Mutations in a minibinder against a BIG2 domain-containing protein

The target is a BIG2 domain-containing protein from Paenibacillus lautus.

Target sequence: MENGPTVSLTGITFTEKEKKLKAGTNVSTVLQAVYSDGTHSDLSSPAVYVSADSALVEIDALGRVTGHTPGDTYVEAVYEGFTTRLNVTVLLEDTDEFDPVDGYLKLDSYEYSLSEGSKLDLKVLLLDYSTQQEIDITRQTTFTSDHSDIAEVDEAGNLIGHKPGITQIYAQYKGSVTSANVLVVR

Starting binder sequence: MNFEEEFKKMTLKELRQYFRDFVDEFLEILDENPDMSEEDYQEAVQEAREFMRLYRIFKRIKIEEAQ

Modelled complex:
């Protein structure tokens, strides 16, 4: 029998600090127990998982993360009073682009409004973390709309209002995504 | 409608569901009332603009409270 001091649980951690996945897909996570002697081991169950934004991601009791809506959020795991977070980015459904971006991606407005049959020139900006300069990357961005029959964005960054209603548009550059709400009026 | 009072009470999950419900209801109102007066139409649009503004504000607040 070992005669040394008892090893005790001192924390938990996800094996990754961030995950990226396509909307409509899922990925598994691995949660580790952290012990007083500095060792880690896989915590196979039973942790409690919580999503910070269930409209973007869900996480099941087995630690599988499902992406629903493009955007950034996180999930938490709770085990024996300890907590840890995993940052999650949900990307566009058809993307094969996961490369990281050293910058903050944003649209030039947090919401848009336009008349039916009109269009609005929008911009996608990358705030470079190292220089703090904003770079217009609109033409390198992929766009989608929740309701393209209401409004959509073409390859040049023209937001086109087709019929009255509300939709959300998404813009993705590499492994980063941002969104805005759009109101189309008569 | 007093969206501010309603949004204060909601969780983030409830707020996002309310957004989806509002979008659907707005479309339904437009579809079911093709002859609505310009005054009634502008009132509906004004409500939609206020909804979107407050939704964005409260979504950010609730995300920050969870961090």
């Amino acid at each position: 029998m070992e005669n040394g001091p008892t090893v005790s649980l001192t924390g938990i951690t996800f094996t990754e600090k961030e995950k990226k996945l396509k909307a409509g897909t899922n990925v598994s996570t691995v949660l580790q127990a952290v012990y007083s002697d500095g060792t880690h081991s896989d915590l196979s169950s039973p942790a409690v998982y919580v999503s910070a934004d269930s409209a973007l991601v869900e996480i099941d009791a087995l630690g599988r993360v499902t992406g629903h809506t493009p955007g950034d959020t996180y999930v938490e795991a709770v085990y024996e009073g300890f907590t840890t977070r995993l940052n999650v980015t949900v990307l566009l459904e058809d993307t094969d682009e996961f490369d990281p971006v050293d910058g903050y991606l944003k649209l030039d407005s947090y919401e848009y409004s336009l008349s039916e049959g009109s269009k609005l020139d929008l911009k996608v900006l990358l705030l470079d973390y190292s220089t703090q300069q904003e770079i217009d990357i609109t033409r390198q961005t992929t766009f989608t709309s929740d309701h393209s029959d209401i409004a959509e964005v073409d390859e040049a960054g023209n937001l086109i209002g087709h019929k009255p209603g509300i939709t959300q548009i998404y813009a993705q550059y590499k492994g980063s995504v941002t969104s805005a709400n759009v109101l189309v009026v008569r | 409608m007093n969206f501010e009072e309603e949004f204060k009470k909601m969780t983030l999950k409830e707020l996002r569901q309310y957004f989806r419900d509002f979008v659907d209801e707005f479309l339904e109102i437009l579809d079911e009332n093709p002859d609505m007066s310009e005054e009634d139409y502008q009132e509906a649009v004004q409500e939609a603009r206020e909804f979107m503004r407050l939704y964005r504000i409260f979504k950010r607040i609730k995300i920050e409270e969870a961090q």

All structures and binding outcomes described here are computed rather than measured.

The first candidate carries leucine in place of Arg16, histidine in place of Tyr41 and methionine in place of Phe51. Its predicted affinity is far lower than that of the parent sequence, the best design so far. No reliable complex emerges, so only the old contacts offer clues. Arg16 forms a salt bridge with the target's Asp53, which leucine cannot reproduce. Tyr41 lies against the target's Val185 and Arg186, while Phe51 has no consistent partner.

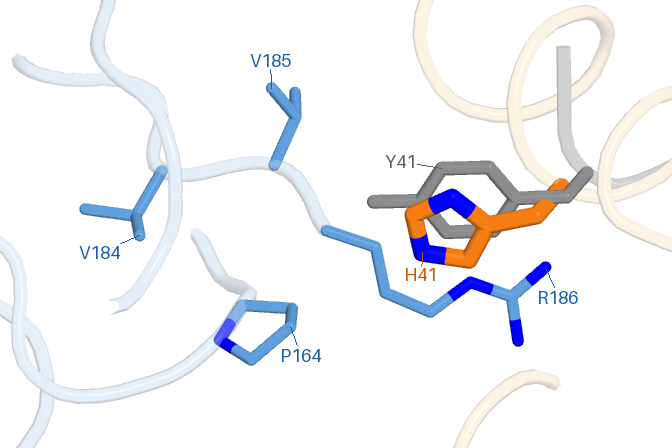
Histidine (orange) in place of Tyr41 (gray), overlaid on the parent pose, near target residues Val185 and Arg186 (blue). These views use one predicted model apiece and draw its polar contacts as dashes; the text counts only contacts that most of the models share.

The next candidate has leucine in place of Arg16, histidine in place of Tyr41 and leucine in place of Ala66. It looks like a far worse binder than the parent sequence in the prediction, and its placement is again uncertain. Ala66 hydrogen-bonds to the target's Tyr74 and Arg85 through its backbone, which leucine retains. Suspicion falls on the shared mutations, particularly the loss of the charge at position 16.

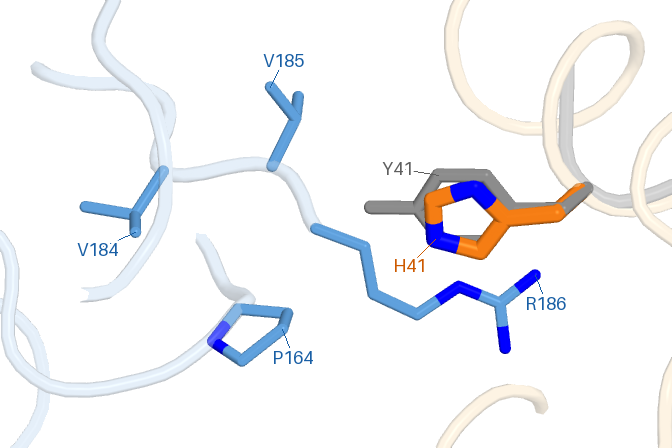
Histidine in place of Tyr41, overlaid on the parent pose, beside the target's Pro164, Val185 and Arg186.

With tyrosine in place of Phe19, leucine in place of Glu38 and asparagine in place of Gln67, the modelled complex is likely far looser than with the parent sequence. Its geometry is unresolved. In the parent, Phe19 meets the target's Asn181, and Gln67 its Tyr74. Glu38 pairs with the target's Arg186, and removing that complementary charge is a plausible cause, though not an isolated one.

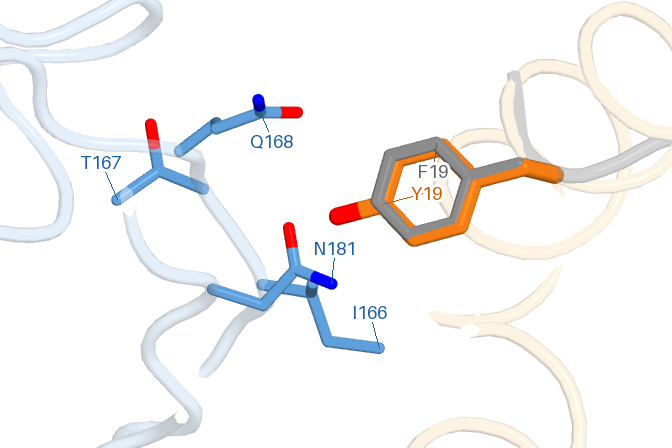
Tyrosine in place of Phe19, overlaid on the parent pose, near the target's Ile166, Gln168 and Asn181.

For alanine in place of Lys13, asparagine in place of Leu27 and histidine in place of Tyr41, predicted binding goes up. Ala13, like the lysine, only grazes the target's Ser54, and His41 preserves the tyrosine's contacts, including a hydrogen bond to the Arg186 backbone. Asn27 stays against the target's Ile150, reaches Gly165 and hydrogen-bonds to the backbone of Ile166. An amide can satisfy an exposed backbone group as leucine cannot, which may contribute to the gain.

Elsewhere, the binder's Asp31 gains a salt bridge to the target's Lys163 and the Pro34 backbone bonds to Arg186, while Phe22 and Gln67 draw away from the target. This candidate becomes the parent sequence.

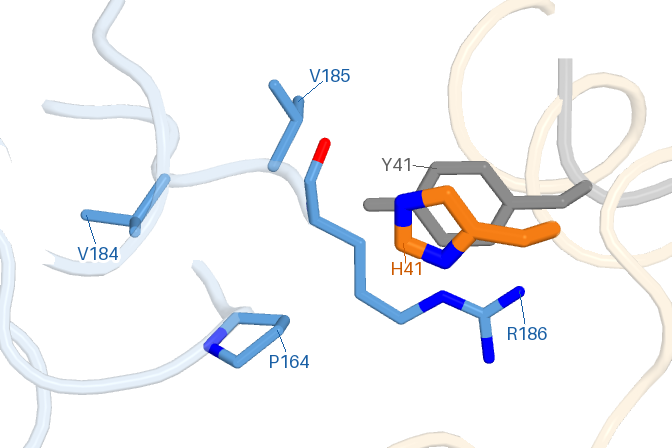
Histidine in place of Tyr41, with the target's Pro164, Val184, Val185 and Arg186.

Two mutations follow, alanine in place of Arg16 and proline in place of Phe26. The computed outcome is a steep decline in binding, with no dependable model of the complex. Alanine gives up the salt bridge to the target's Asp53. Proline removes a ring that covers the target's Gly165, Ile166 and Leu183 and, lacking a backbone NH, probably disturbs the second helix. Either could suffice.

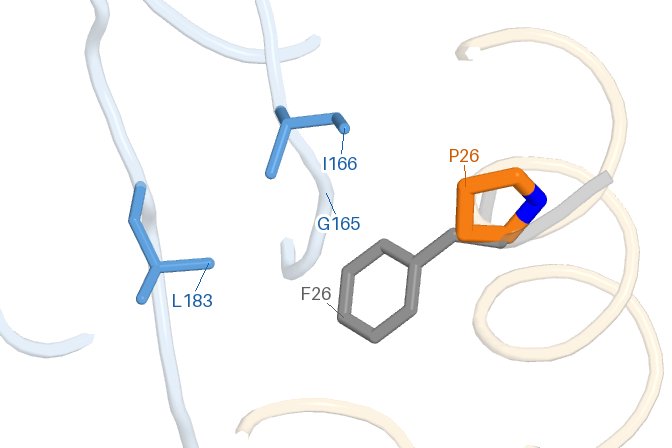
Proline in place of Phe26, by the target's Gly165, Ile166 and Leu183.

With isoleucine in place of Leu12 and tyrosine in place of His41, predicted affinity is roughly maintained. Ile12 still rests against the target's Asp53, and Tyr41 makes the same contacts as histidine. The binder's Arg16 gains a contact with Leu56, while its Met36 loses a backbone bond to Arg186. Either ring seems acceptable at position 41, which hints that the earlier gain arose elsewhere. The parent sequence is kept.

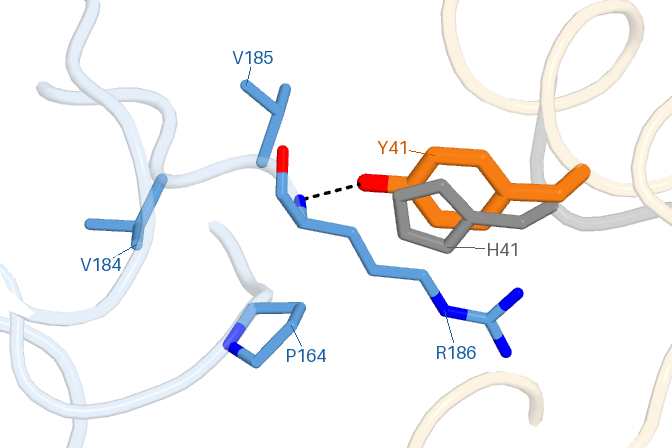
Tyrosine in place of His41, next to the target's Pro164, Val185 and Arg186.

Another candidate combines glutamate in place of Asp31, arginine in place of Met52 and valine in place of Tyr55. Its computed affinity appears far lower than the parent's, and it finds no trustworthy position on the target. Met52 lies among the target's Ile166, Asn181 and Leu183, a largely nonpolar setting where a charge would probably be costly. Glu31 keeps the charge that pairs with the target's Lys163 but alters its reach, and Tyr55 has only a glancing contact with Asn181 to lose.

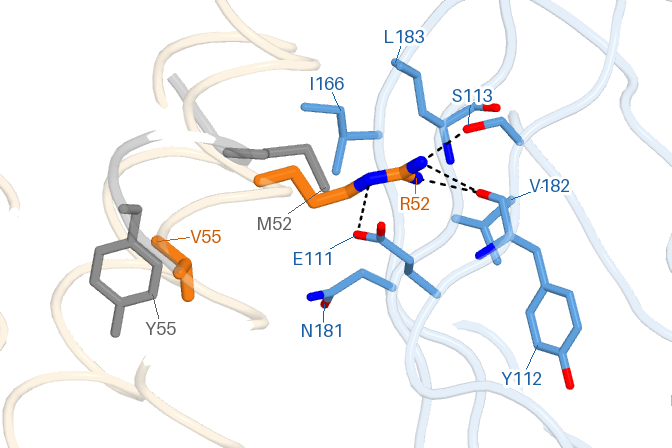
Arginine in place of Met52 and valine in place of Tyr55, near the target's Ile166, Asn181 and Leu183.

The candidate with isoleucine in place of Val23 and glutamine in place of Arg49 is predicted to be a far worse binder than the parent sequence. Ile23 still meets the target's Ile166, and Gln49 its Leu183, but the shorter glutamine lacks arginine's hydrogen bond to Ser113. The binder shifts, and its Arg16 parts from the target's Asp53. Lost anchoring at position 49 or added bulk at 23 might be responsible.

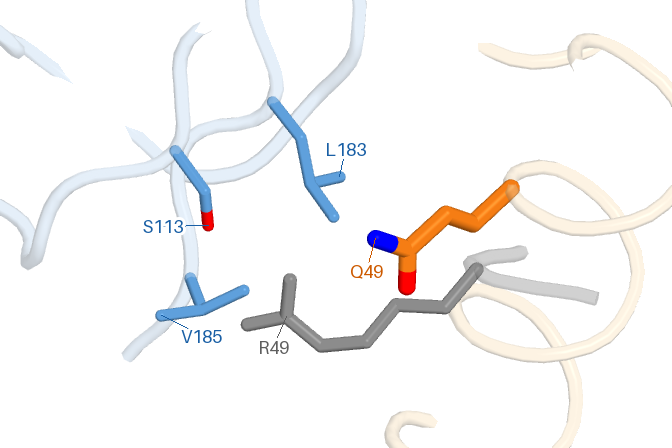
Glutamine in place of Arg49, with the target's Ser113, Leu183 and Val185.

When the binder bears leucine in place of both Met52 and Ala66, the modelled complex is likely tighter than with the parent sequence. Leu52 keeps contact with the target's Ile166 and Asn181, although not Leu183. Leu66 retains the backbone bond to the target's Tyr74 and adds contact with its Ala52. Extra nonpolar contact near the binder's end, or a less flexible side chain at position 52, could explain the gain. Both mutations pass into the new parent sequence.

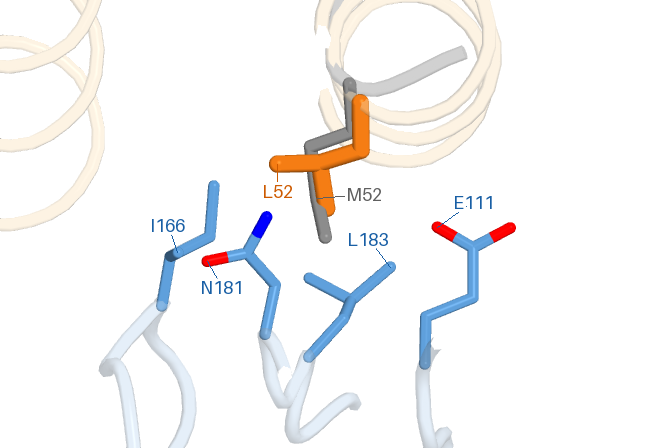
Leucine in place of Met52, beside the target's Ile166, Asn181 and Leu183.

For tryptophan in place of Glu38 and isoleucine in place of His41, predicted binding goes down sharply. Both new residues touch the target's Arg186, but its salt bridge and the hydrogen bond from position 41 to its backbone are gone, as is that position's contact with Val185. The binder's Leu66 also loses its partners. Nonpolar bulk seems a poor substitute for polar pairing here.

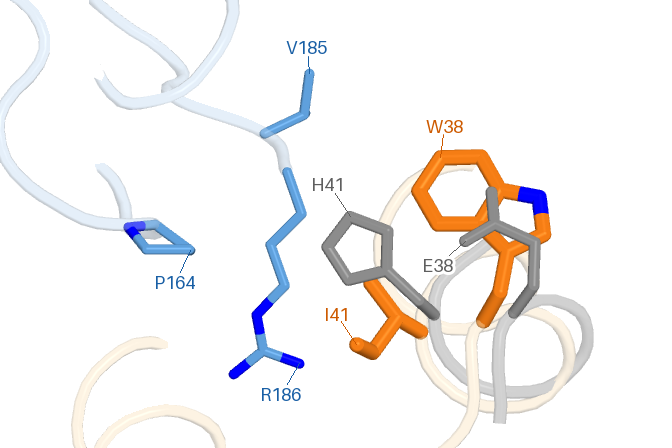
Tryptophan in place of Glu38 and isoleucine in place of His41, around the target's Val185 and Arg186.

Next come glutamate in place of Asp31, asparagine in place of Ala48 and lysine in place of Arg56. The computed result is a large decline in binding, without a credible bound arrangement. Ala48 skims the target's Ile166 and Leu183, where a larger, polar group may fit badly. Arg56 lies along the target's Tyr110 and pairs with Glu111, and lysine keeps its charge but not its flat guanidinium group. Glu31 has now appeared in two poorly rated candidates, though never alone.

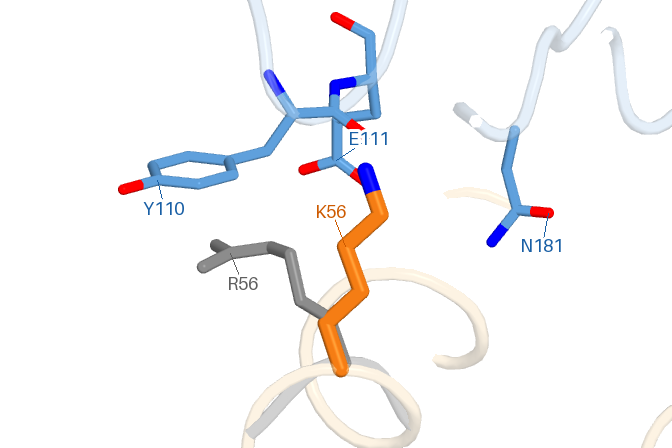
Lysine in place of Arg56, overlaid on the parent pose, near the target's Tyr110 and Glu111.

With alanine in place of Phe22, glutamate in place of Val23 and lysine in place of Pro34, predicted affinity decreases relative to the parent sequence. Glu23 keeps contact with the target's Ile166 and hydrogen-bonds to the Thr167 backbone, but sits close to Asp146, where repulsion may outweigh the new bond. Ala22 gives up a marginal contact, and Lys34 preserves the backbone bond to Arg186. The binder's Leu12, Arg16 and Phe19 also lose contacts.

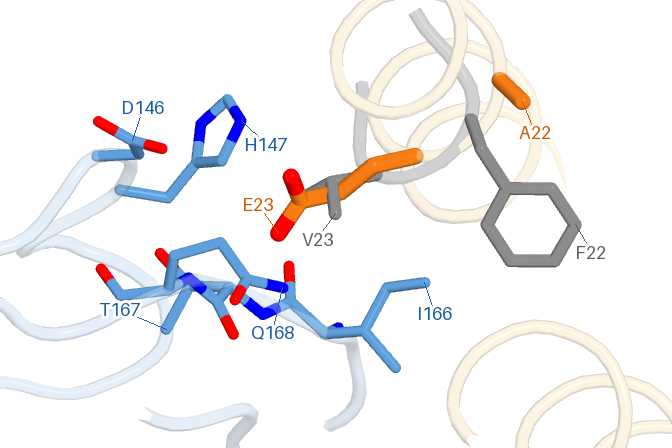
Glutamate in place of Val23 and alanine in place of Phe22, with the parent overlaid on the new pose, near the target's Asp146, Ile166 and Thr167.

A candidate with histidine in place of Phe19 and tyrosine in place of His41 has seemingly about the same predicted affinity as the parent sequence. His19 adds a hydrogen bond to the target's Asn181, and Tyr41 keeps the bond to the Arg186 backbone but leaves Val185. Lost contacts at the binder's Leu12, Arg16 and Met36 may offset the new bond. The parent sequence stays unchanged.

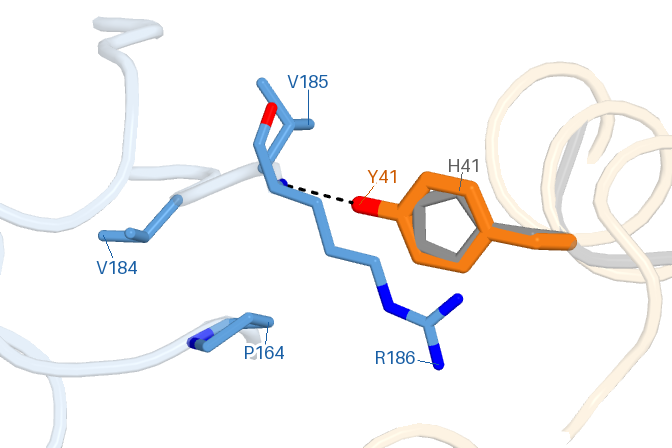
Tyrosine in place of His41, with the parent overlaid on the new pose, by the target's Val185 and Arg186.

The candidate with tyrosine in place of Leu12, histidine in place of Phe26 and tryptophan in place of Asn27 looks, by computation, like a far worse binder than the parent sequence. No convincing complex is obtained. His26 would bring polarity to the target's Ile166 and Leu183, and Trp27 would put a large ring where a small amide bonds to the target's backbone. Tyr12 adds bulk beside the target's Asp53. Their effects cannot be separated.

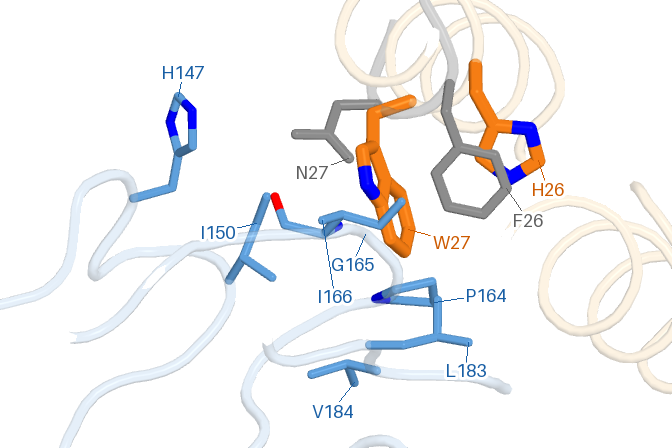
Histidine in place of Phe26 and tryptophan in place of Asn27, overlaid on the parent pose, near the target's Ile150, Gly165, Ile166 and Leu183.

With isoleucine in place of Leu52, lysine in place of Arg56 and isoleucine in place of Leu66, the modelled complex is likely looser than with the parent sequence. Ile52 keeps the target's Ile166 but loses Asn181, Lys56 pairs with Glu111 but leaves Tyr110, and Ile66 makes no lasting contact. Each mutation preserves chemical character yet sheds contact, suggesting that shape matters too.

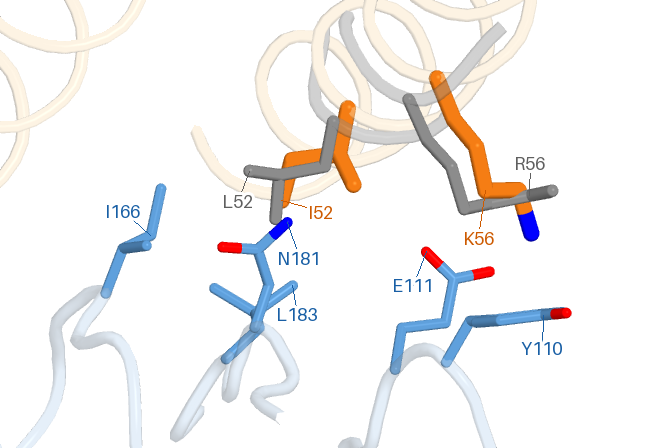
Isoleucine in place of Leu52 and lysine in place of Arg56, with the target's Tyr110, Glu111, Ile166 and Asn181.

The best design overall carries Ala13, Asn27, His41, Leu52 and Leu66, and is predicted to bind far better than the starting sequence, with a confidently modelled interface.

Final binder sequence: MNFEEEFKKMTLAELRQYFRDFVDEFNEILDENPDMSEEDHQEAVQEAREFLRLYRIFKRIKIEELQ

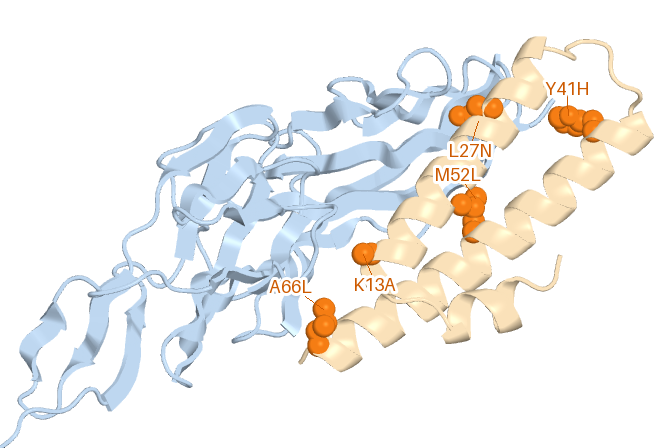
The final complex, with the target in pale blue, the binder in pale orange and the mutated side chains as orange spheres.

The predictions favor a nonpolar core over the target's Ile166, Leu183 and Val185, supplied by the binder's Val23, Phe26, Val45 and Leu52, with Leu66 adding a peripheral contact. Around it they favor matched charges: binder Arg16 with target Asp53, Asp31 with Lys163, Glu38 with Arg186, and Arg56 with Glu111. They also favor hydrogen bonds from Asn27 to the Ile166 backbone, from Arg49 to Ser113, and from histidine or tyrosine at position 41 to the Arg186 backbone.

Because mutations always come in groups, the cautions are inferences. The predictions disfavor removing these polar anchors, putting charge or polarity into the core, placing an acid near the target's Asp146, introducing proline within the second helix, and exchanging leucine for isoleucine at positions 52 and 66.